Substitutions in a nanobody against the BRCT domain of a DNA ligase

The target is the BRCT domain of DNA ligase from Nautilia profundicola: VQKTPFTGKTVVLTGTMSKPRSEIKKMLEDMGAKVSSSVSKKTDFVIYGEDAGSKYDKAKKLGVNLLSEDDMWKMLKEGK

The starting nanobody, numbered sequentially along its chain: QVQLVESGGGLVQAGGSLRLSCAASGSTSGINNMGWYRQAPGKERELVAAIFMNGGITYYADSVKGRFTISRDNAKNTVYLQMNSLKPEDTAVYYCAAQLVTRPGKYWGQGTQVTVSS

Folding the sequences together gives this model.
């Protein structure tokens, strides 16, 4: 089993993404991430797409790390 | 407004080392994360290393793990990339980027060329 940058991490998805968020959630859960519906101080990343809303603002207010969807994909870059 | 200035690039033989610096100036208090990206000719820009301000979480691309180290100097708003055991495939323009909380998206530096000869 390959570990990824999100294995063991708590993440929140917000905004419009390149795939349905349910697909991205499943993918992240399959690699051992916890995908939560709400942002807290224990959240490791808020992963944002287009038109991110209140969850992005919550991350800003709480000082939670922000990660663009594009960078998420770069961090998961597949091998050749 | 944030401005990012990279330095430290150059020509180096394989197996050598370089240290890149990225100094942030302007309204730096809102920086959420900073990172180093690279782009070789004809290739997409790839994320090489990142440092996130909350908790000091770091990320490294698999191709550079164990060889590169990202660090920061909070007093100078400067992020460094120590590149050891350089290989010809590390040849690229290296860009510093910062994510500010004020808006989605990144501020980018101008880029610095790293060339590793065999």
């Amino acid at each position: 089993v390959q570990k990824t940058p999100f294995t063991g991490k708590t993440v929140v998805l917000t905004g419009t993404m390149s795939k349905p968020r349910s697909e991205i959630k499943k993918m992240l859960e399959d690699m051992g991430a916890k995908v939560s519906s709400s942002v807290s101080k224990k959240t490791d990343f808020v992963i944002y797409g287009e038109d991110a809303g209140s969850k992005y603002d919550k991350a800003k207010k709480l000082g939670v790390n922000l990660l663009s969807e594009d960078d998420m994909w770069k961090m998961l870059k597949e091998g050749k | 407004q944030v401005q990012l200035v990279e330095s430290g690039g150059g020509l180096v033989q394989a197996g050598g080392s370089l240290r890149l610096s990225c100094a942030a100036s302007g309204s730096t208090s809102g920086i959420n994360n900073m990172g180093w990206y690279r782009q070789a000719p004809g290739k997409e820009r790839e994320l090489v290393a990142a440092i996130f301000m909350n908790g000091g979480i770091t990320y490294y691309a698999d191709s550079v793990k164990g060889r590169f180290t990202i660090s920061r100097d909070n007093a100078k708003n400067t992020v460094y990339l120590q590149m050891n055991s350089l290989k010809p495939e590390d040849t690229a323009v290296y860009y510093c980027a910062a994510q500010l909380v004020t808006r989605p998206g990144k501020y980018w530096g101008q880029g610095t060329q790293v060339t590793v000869s065999s």

All structures and effects on binding described here are computed, and none has been tested by experiment.

What happens when N33R, F52H and R103K are made together? In the starting nanobody, the first parent, Asn33 of CDR1 hydrogen-bonds to the backbone of target Leu66. Phe52 of CDR2 rests against target Phe45, Asn65 and Leu67, and Arg103 of CDR3 only grazes target Tyr56. The calculation strongly disfavors this variant. It yields no reliable bound structure, so any reason is tentative, but a polar histidine may suit that largely nonpolar patch poorly.

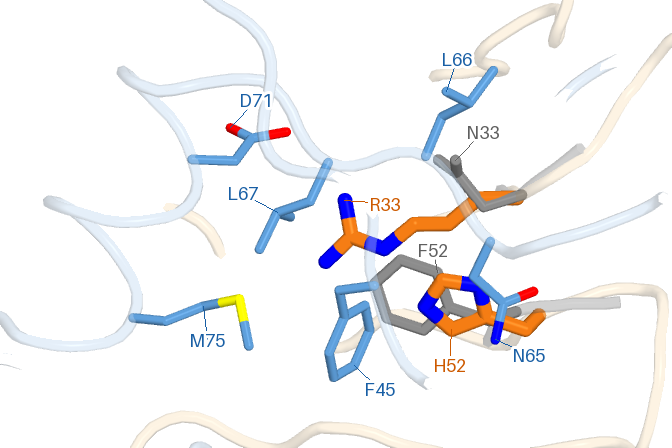
F52H and N33R, with the variant overlaid on the parent's pose near target Phe45, Leu66, Leu67 and Asp71; old side chains are gray, new ones orange and target residues blue. Here and below, any dashes link polar atoms that lie close in one sampled model; the text goes by what most predictions agree on, which may be fewer bonds.

How does the combination Y59H, L100M and G105R fare? Binder Tyr59 in CDR2 lies against target Pro5 and Met75. In CDR3, Leu100 brushes target Tyr56 and the Gly105 backbone hydrogen-bonds to target Tyr48. The set is predicted to destabilize the complex greatly. His59 keeps only Met75, neither Met100 nor Arg105 makes a lasting contact, and binder Asn32, Asn33 and Tyr37 lose hydrogen bonds. Replacing glycine may alter the loop's shape, though the causes cannot be separated.

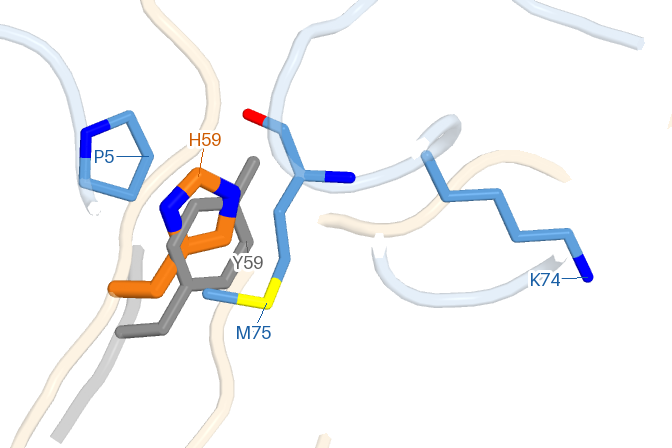
Y59H beside target Pro5, Lys74 and Met75.

What about Y59V with Q99I? Tyr59 covers target Pro5 and Met75, while Gln99 in CDR3 hydrogen-bonds to target Tyr48 and Tyr56. This pair is heavily disfavored by the calculation, and the model cannot place the nanobody with confidence. Isoleucine cannot form glutamine's side-chain hydrogen bonds and valine has less reach than tyrosine, so either could be responsible.

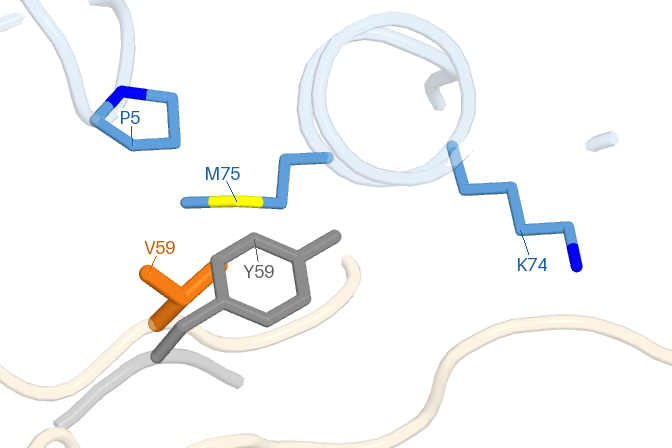
Y59V with target Pro5, Lys74 and Met75.

What do F52I, I57V and P104L do? Binder Phe52 and Ile57 both lean on target Phe45, and Pro104 in CDR3 sits against target Tyr48 and Tyr56. A large destabilization of the complex is predicted. Again no dependable pose emerges. One possibility is that the smaller side chains at 52 and 57 leave Phe45 poorly covered.

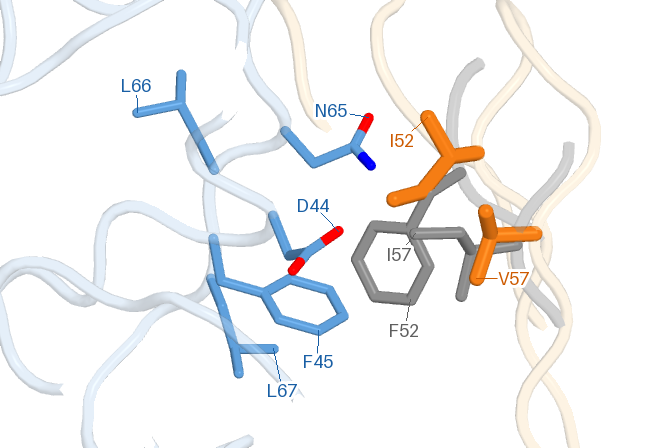
F52I and I57V, with the variant superimposed on the parent's pose near target Phe45, Asn65 and Leu67.

How does CDR3 respond to L100Q and P104F? Leu100 has only a glancing contact with target Tyr56, whereas Pro104 nestles against both Tyr48 and Tyr56. The predicted stability is essentially unchanged, and the parent is kept. Gln100 stays peripheral. Phe104 packs against the same tyrosines, reaches target Ala52 and bonds to Tyr48 through its backbone, suggesting that another ring can stand in for proline.

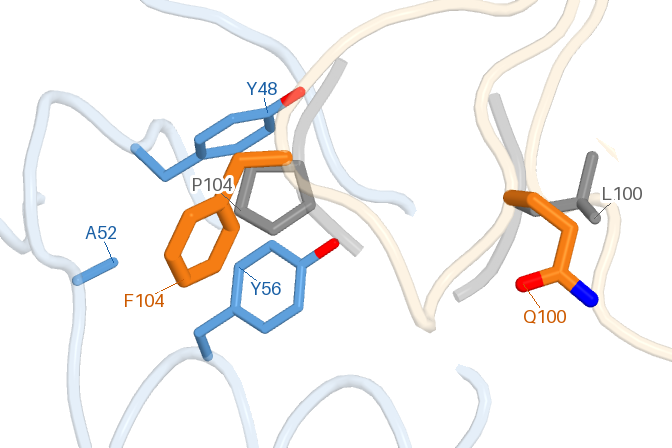
P104F and L100Q near target Tyr48, Ala52 and Tyr56.

What follows from N33R with Y59F? Asn33 bonds to the backbone of target Leu66, and Tyr59 contacts target Pro5 and Met75. The calculation strongly disfavors the pair. Arg33 forms a salt bridge with target Asp71 but gives up the Leu66 bond, and neighboring Asn32 loses its bond to target Val64. Phe59 retains its packing and adds target Gly79. The new salt bridge may be poor compensation for loosening CDR1 from the target backbone.

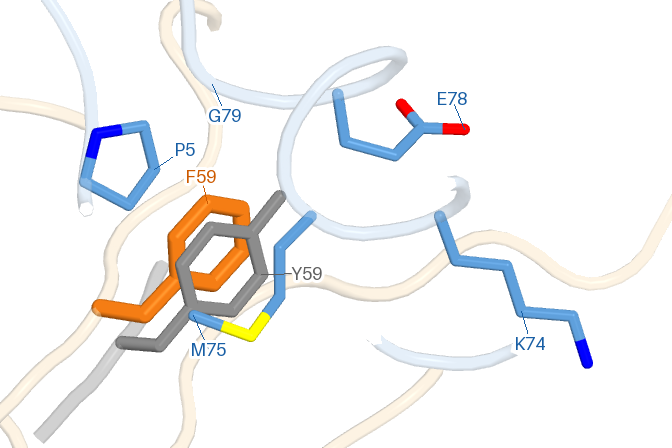
Y59F among target Pro5, Met75, Glu78 and Gly79.

What is the effect of F52W and N54F in CDR2? Phe52 lies on target Phe45, Asn65 and Leu67, while Asn54 touches target Gly63 and bonds to Asn65 through its own backbone. Together they are predicted to stabilize the complex, and this variant becomes the parent. Trp52 keeps the old contacts, extends to target Met75 and hydrogen-bonds to the Leu66 backbone. Phe54 spreads across target Gly63, Val64 and Asn65. Tryptophan's broad ring and NH donor seem suited to a nonpolar patch beside exposed backbone, although the credit is shared.

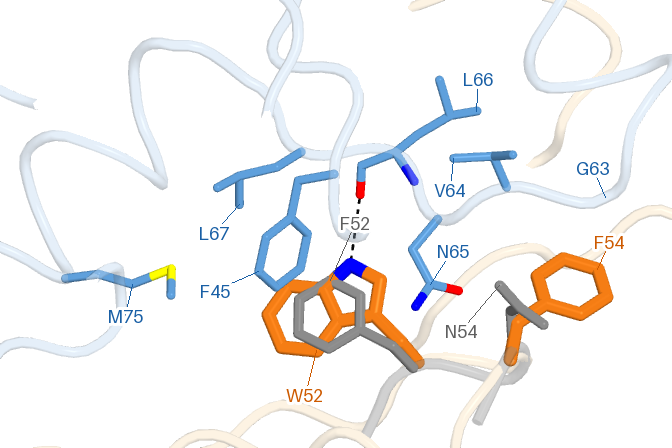
F52W and N54F along target Phe45, Gly63 to Leu67, and Met75.

What comes of L100R and P104N? In this parent the Leu100 backbone bonds to target Tyr56, and Pro104 still meets Tyr48 and Tyr56. The variant is predicted to be far less stable as a complex. Arg100 only skims Tyr56, Asn104 has no persistent partner, and binder Gln99 loses its bond to Tyr56. A short polar side chain at 104 probably covers the tyrosines less well than a ring does.

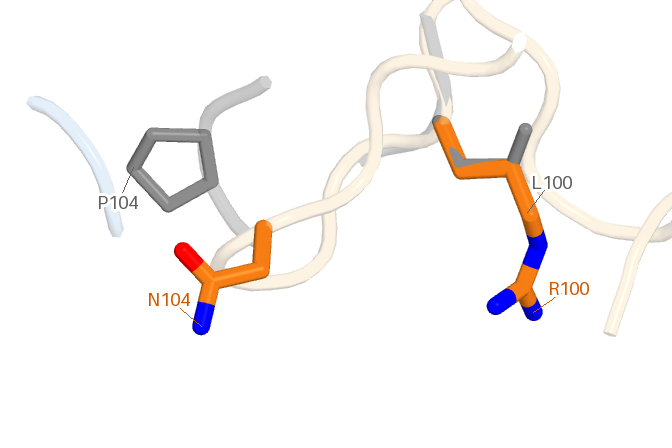
P104N and L100R, with the parent overlaid on the variant's pose and no target residue near enough to draw.

And F54Q together with P104K? Phe54 covers target Gly63 to Asn65, and Pro104 contacts target Tyr48 and Tyr56. The calculation disfavors this combination. Lys104 preserves the tyrosine packing, perhaps through its long carbon chain, and bonds to the backbone of target Ala52. Gln54, however, no longer touches Val64, and binder Asn32 and Asn33 each lose a bond to the target backbone, which may outweigh the gain.

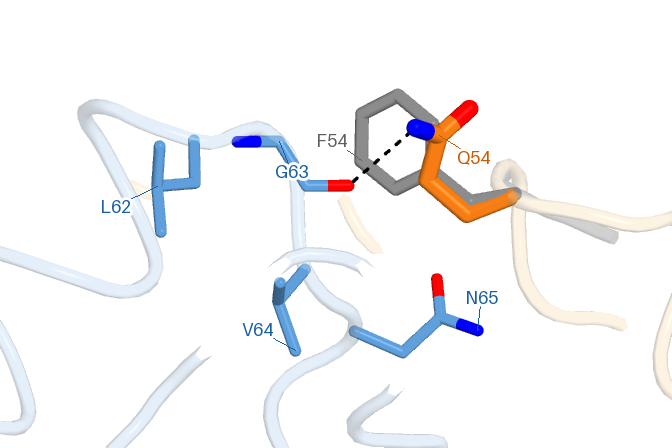
F54Q next to target Leu62, Gly63, Val64 and Asn65.

Where do N33T and K106H lead? Asn33 bonds to the backbone of target Leu66, and Lys106 in CDR3 forms a salt bridge with target Asp71. These substitutions are predicted to destabilize the complex. Thr33 maintains the Leu66 bond, but His106 offers Asp71 only a hydrogen bond, and binder Gln99 loses its bond to target Tyr56. Since histidine is mostly uncharged, the missing charge pair is a plausible cause.

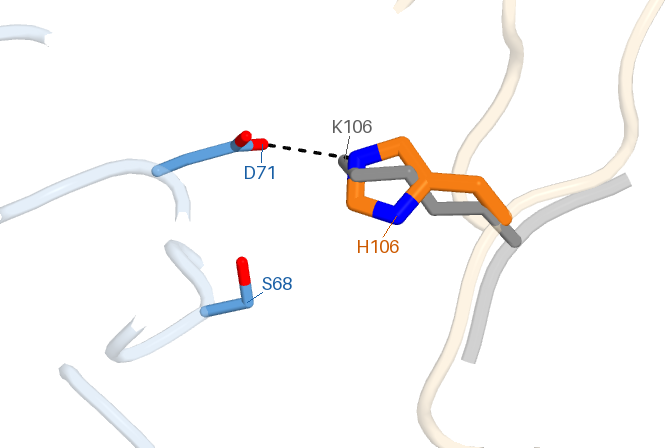
K106H near target Ser68 and Asp71.

How do F54K, L100S and V101A compare with the parent? Phe54 rests on target Gly63 to Asn65, the Leu100 backbone bonds to target Tyr56, and Val101 touches target Lys60. The calculation favors the variant, making it the new parent. Lys54 trades packing for a hydrogen bond to the backbone of target Lys41, while keeping its own backbone bond to Asn65. Ala101 still touches Lys60 and takes over the Tyr56 bond from position 100. Smaller residues may let CDR3 settle more comfortably, but no substitution is tested alone.

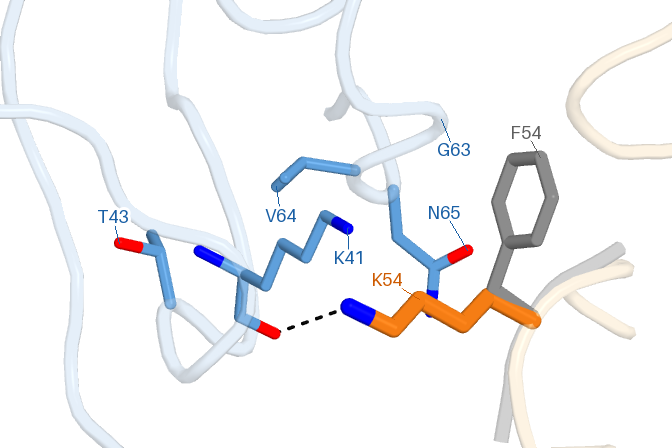
F54K with target Lys41, Thr43 and Gly63 to Asn65.

What changes with N32Q, A101I and P104S? Asn32 in CDR1 hydrogen-bonds to the backbones of target Val64 and Leu66. Ala101 engages target Tyr56 and Lys60, and Pro104 lies on Tyr48 and Tyr56. The predicted result is a severely destabilized complex. Gln32 merely packs against Leu66, Ile101 shifts its backbone bond from Tyr56 to Lys60, and Ser104 loses regular contact. Glutamine carries the same amide as asparagine, but its extra length probably misplaces it.

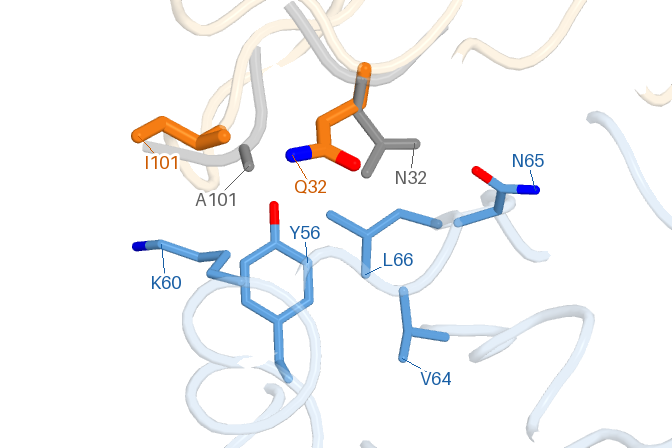
N32Q and A101I near target Tyr56, Lys60 and Val64 to Leu66.

What about pairing N32L with T102R? Asn32 bonds to the target backbone at Val64 and Leu66, while Thr102 in CDR3 just reaches target Lys60. This variant is strongly disfavored by the calculation. Leu32 touches Leu66 without hydrogen bonding, Arg102 finds no stable partner, and binder Ala101 and Gly105 lose their bonds to the target tyrosines. Leucine lacks the amide, and arginine may be repelled by Lys60.

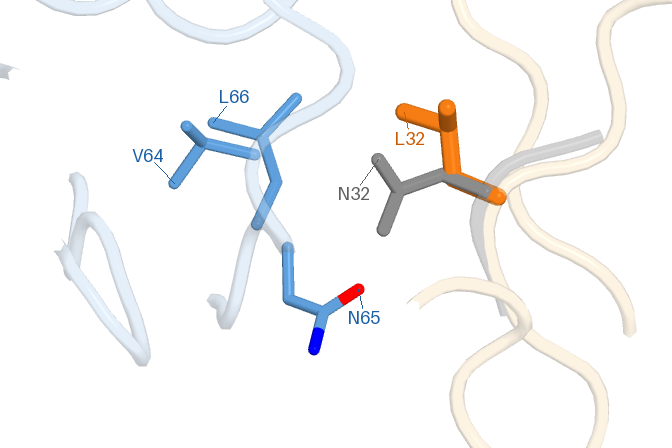
N32L against target Val64, Asn65 and Leu66.

What do M34E and T102D bring? Met34 in CDR1 has no consistent target contact, and Thr102 lightly touches target Lys60. The pair is predicted to stabilize the complex and is carried forward as the parent. Asp102 forms a salt bridge with Lys60, the likeliest source of the gain. Glu34 makes no steady contact either, so the contacts cannot explain any part it plays.

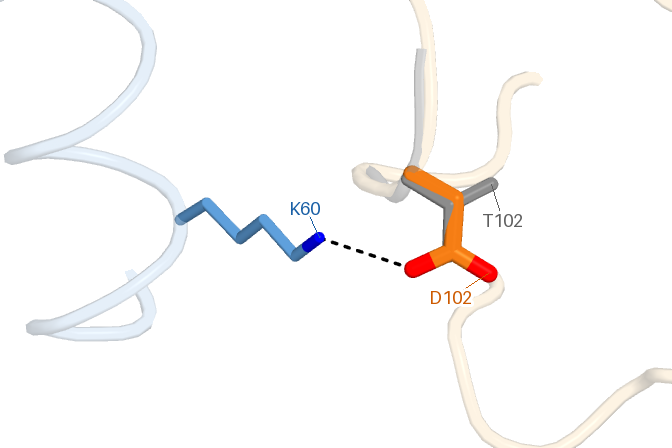
T102D beside target Lys60.

What happens with K54N and D102T, which restore the starting residues there? Lys54 bonds to the backbone of target Lys41, and Asp102 pairs with target Lys60. The calculation disfavors the reversal. Asn54 bonds to the backbone of target Gly63 instead, and Thr102 has only a faint contact with Lys60. This fits a useful role for the salt bridge, although position 54 may also contribute.

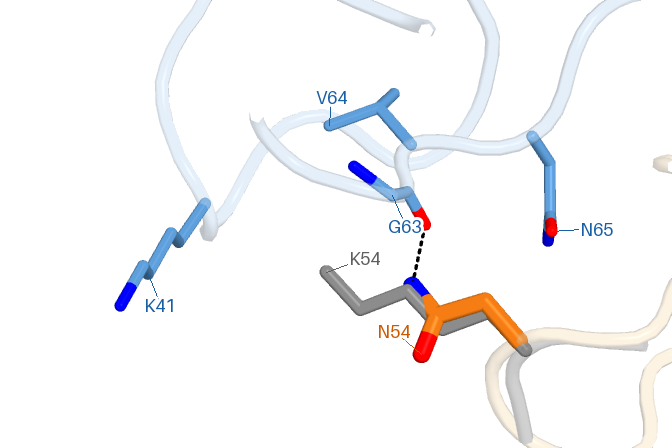
K54N among target Lys41, Gly63, Val64 and Asn65.

How do N32D and Y59F fare? Asn32 bonds to the backbones of target Val64 and Leu66, and Tyr59 lies against target Pro5 and Met75. The complex is predicted to be destabilized. Phe59 adds contacts with target Glu78 and Gly79, but framework Leu47 of the binder loses its packing on Asp71 and Met75. Asp32 keeps the Leu66 bond and loses the one to Val64, probably because a carboxylate cannot donate to a backbone carbonyl.

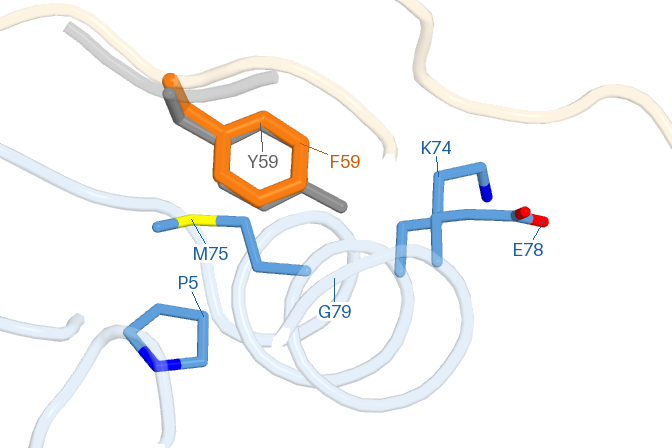
Y59F with target Pro5, Lys74, Met75, Glu78 and Gly79.

The best design overall carries M34E, F52W, N54K, L100S, V101A and T102D. Its interface is modeled with confidence, and the calculation favors it strongly over the starting nanobody.

Its sequence is: QVQLVESGGGLVQAGGSLRLSCAASGSTSGINNEGWYRQAPGKERELVAAIWMKGGITYYADSVKGRFTISRDNAKNTVYLQMNSLKPEDTAVYYCAAQSADRPGKYWGQGTQVTVSS

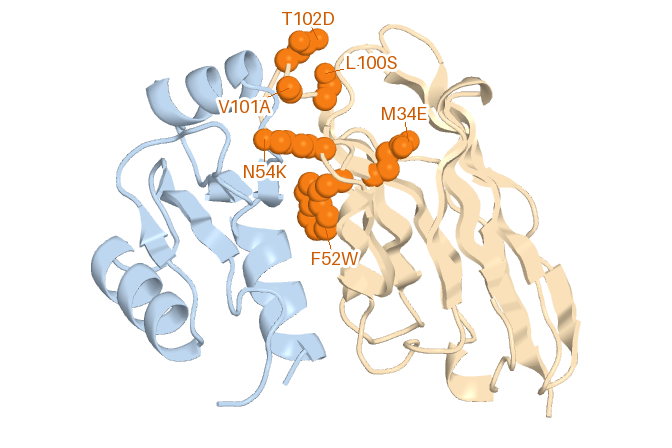
The final complex, with the target pale blue, the binder pale orange and the side chains that differ from the start as orange spheres.

What, then, does this target want from a binder? The predictions favor hydrogen bonds to its backbone at Val64 and Leu66, supplied by binder Asn32 and Asn33, and a large aromatic residue such as Trp52 over target Phe45, Leu67 and Met75. They favor keeping Tyr59 against target Pro5 and Met75, with Lys54 reaching the Lys41 backbone. Around target Tyr48 and Tyr56, the preferred arrangement is a polar Gln99, small residues at 100 and 101, a ring at 104 and glycine at 105. Complementary charges complete it: binder Asp102 faces target Lys60, and binder Lys106, helped by framework Tyr37, meets target Asp71.

Because the substitutions come in groups, individual effects remain inferences. With that caution, the predictions argue against replacing Asn32 or Tyr59, placing arginine at 33 or 102, shrinking position 52, using short polar residues at 104 or removing the charge at 106. They disfavor new contacts that come at the expense of CDR1's hydrogen bonds to the target backbone.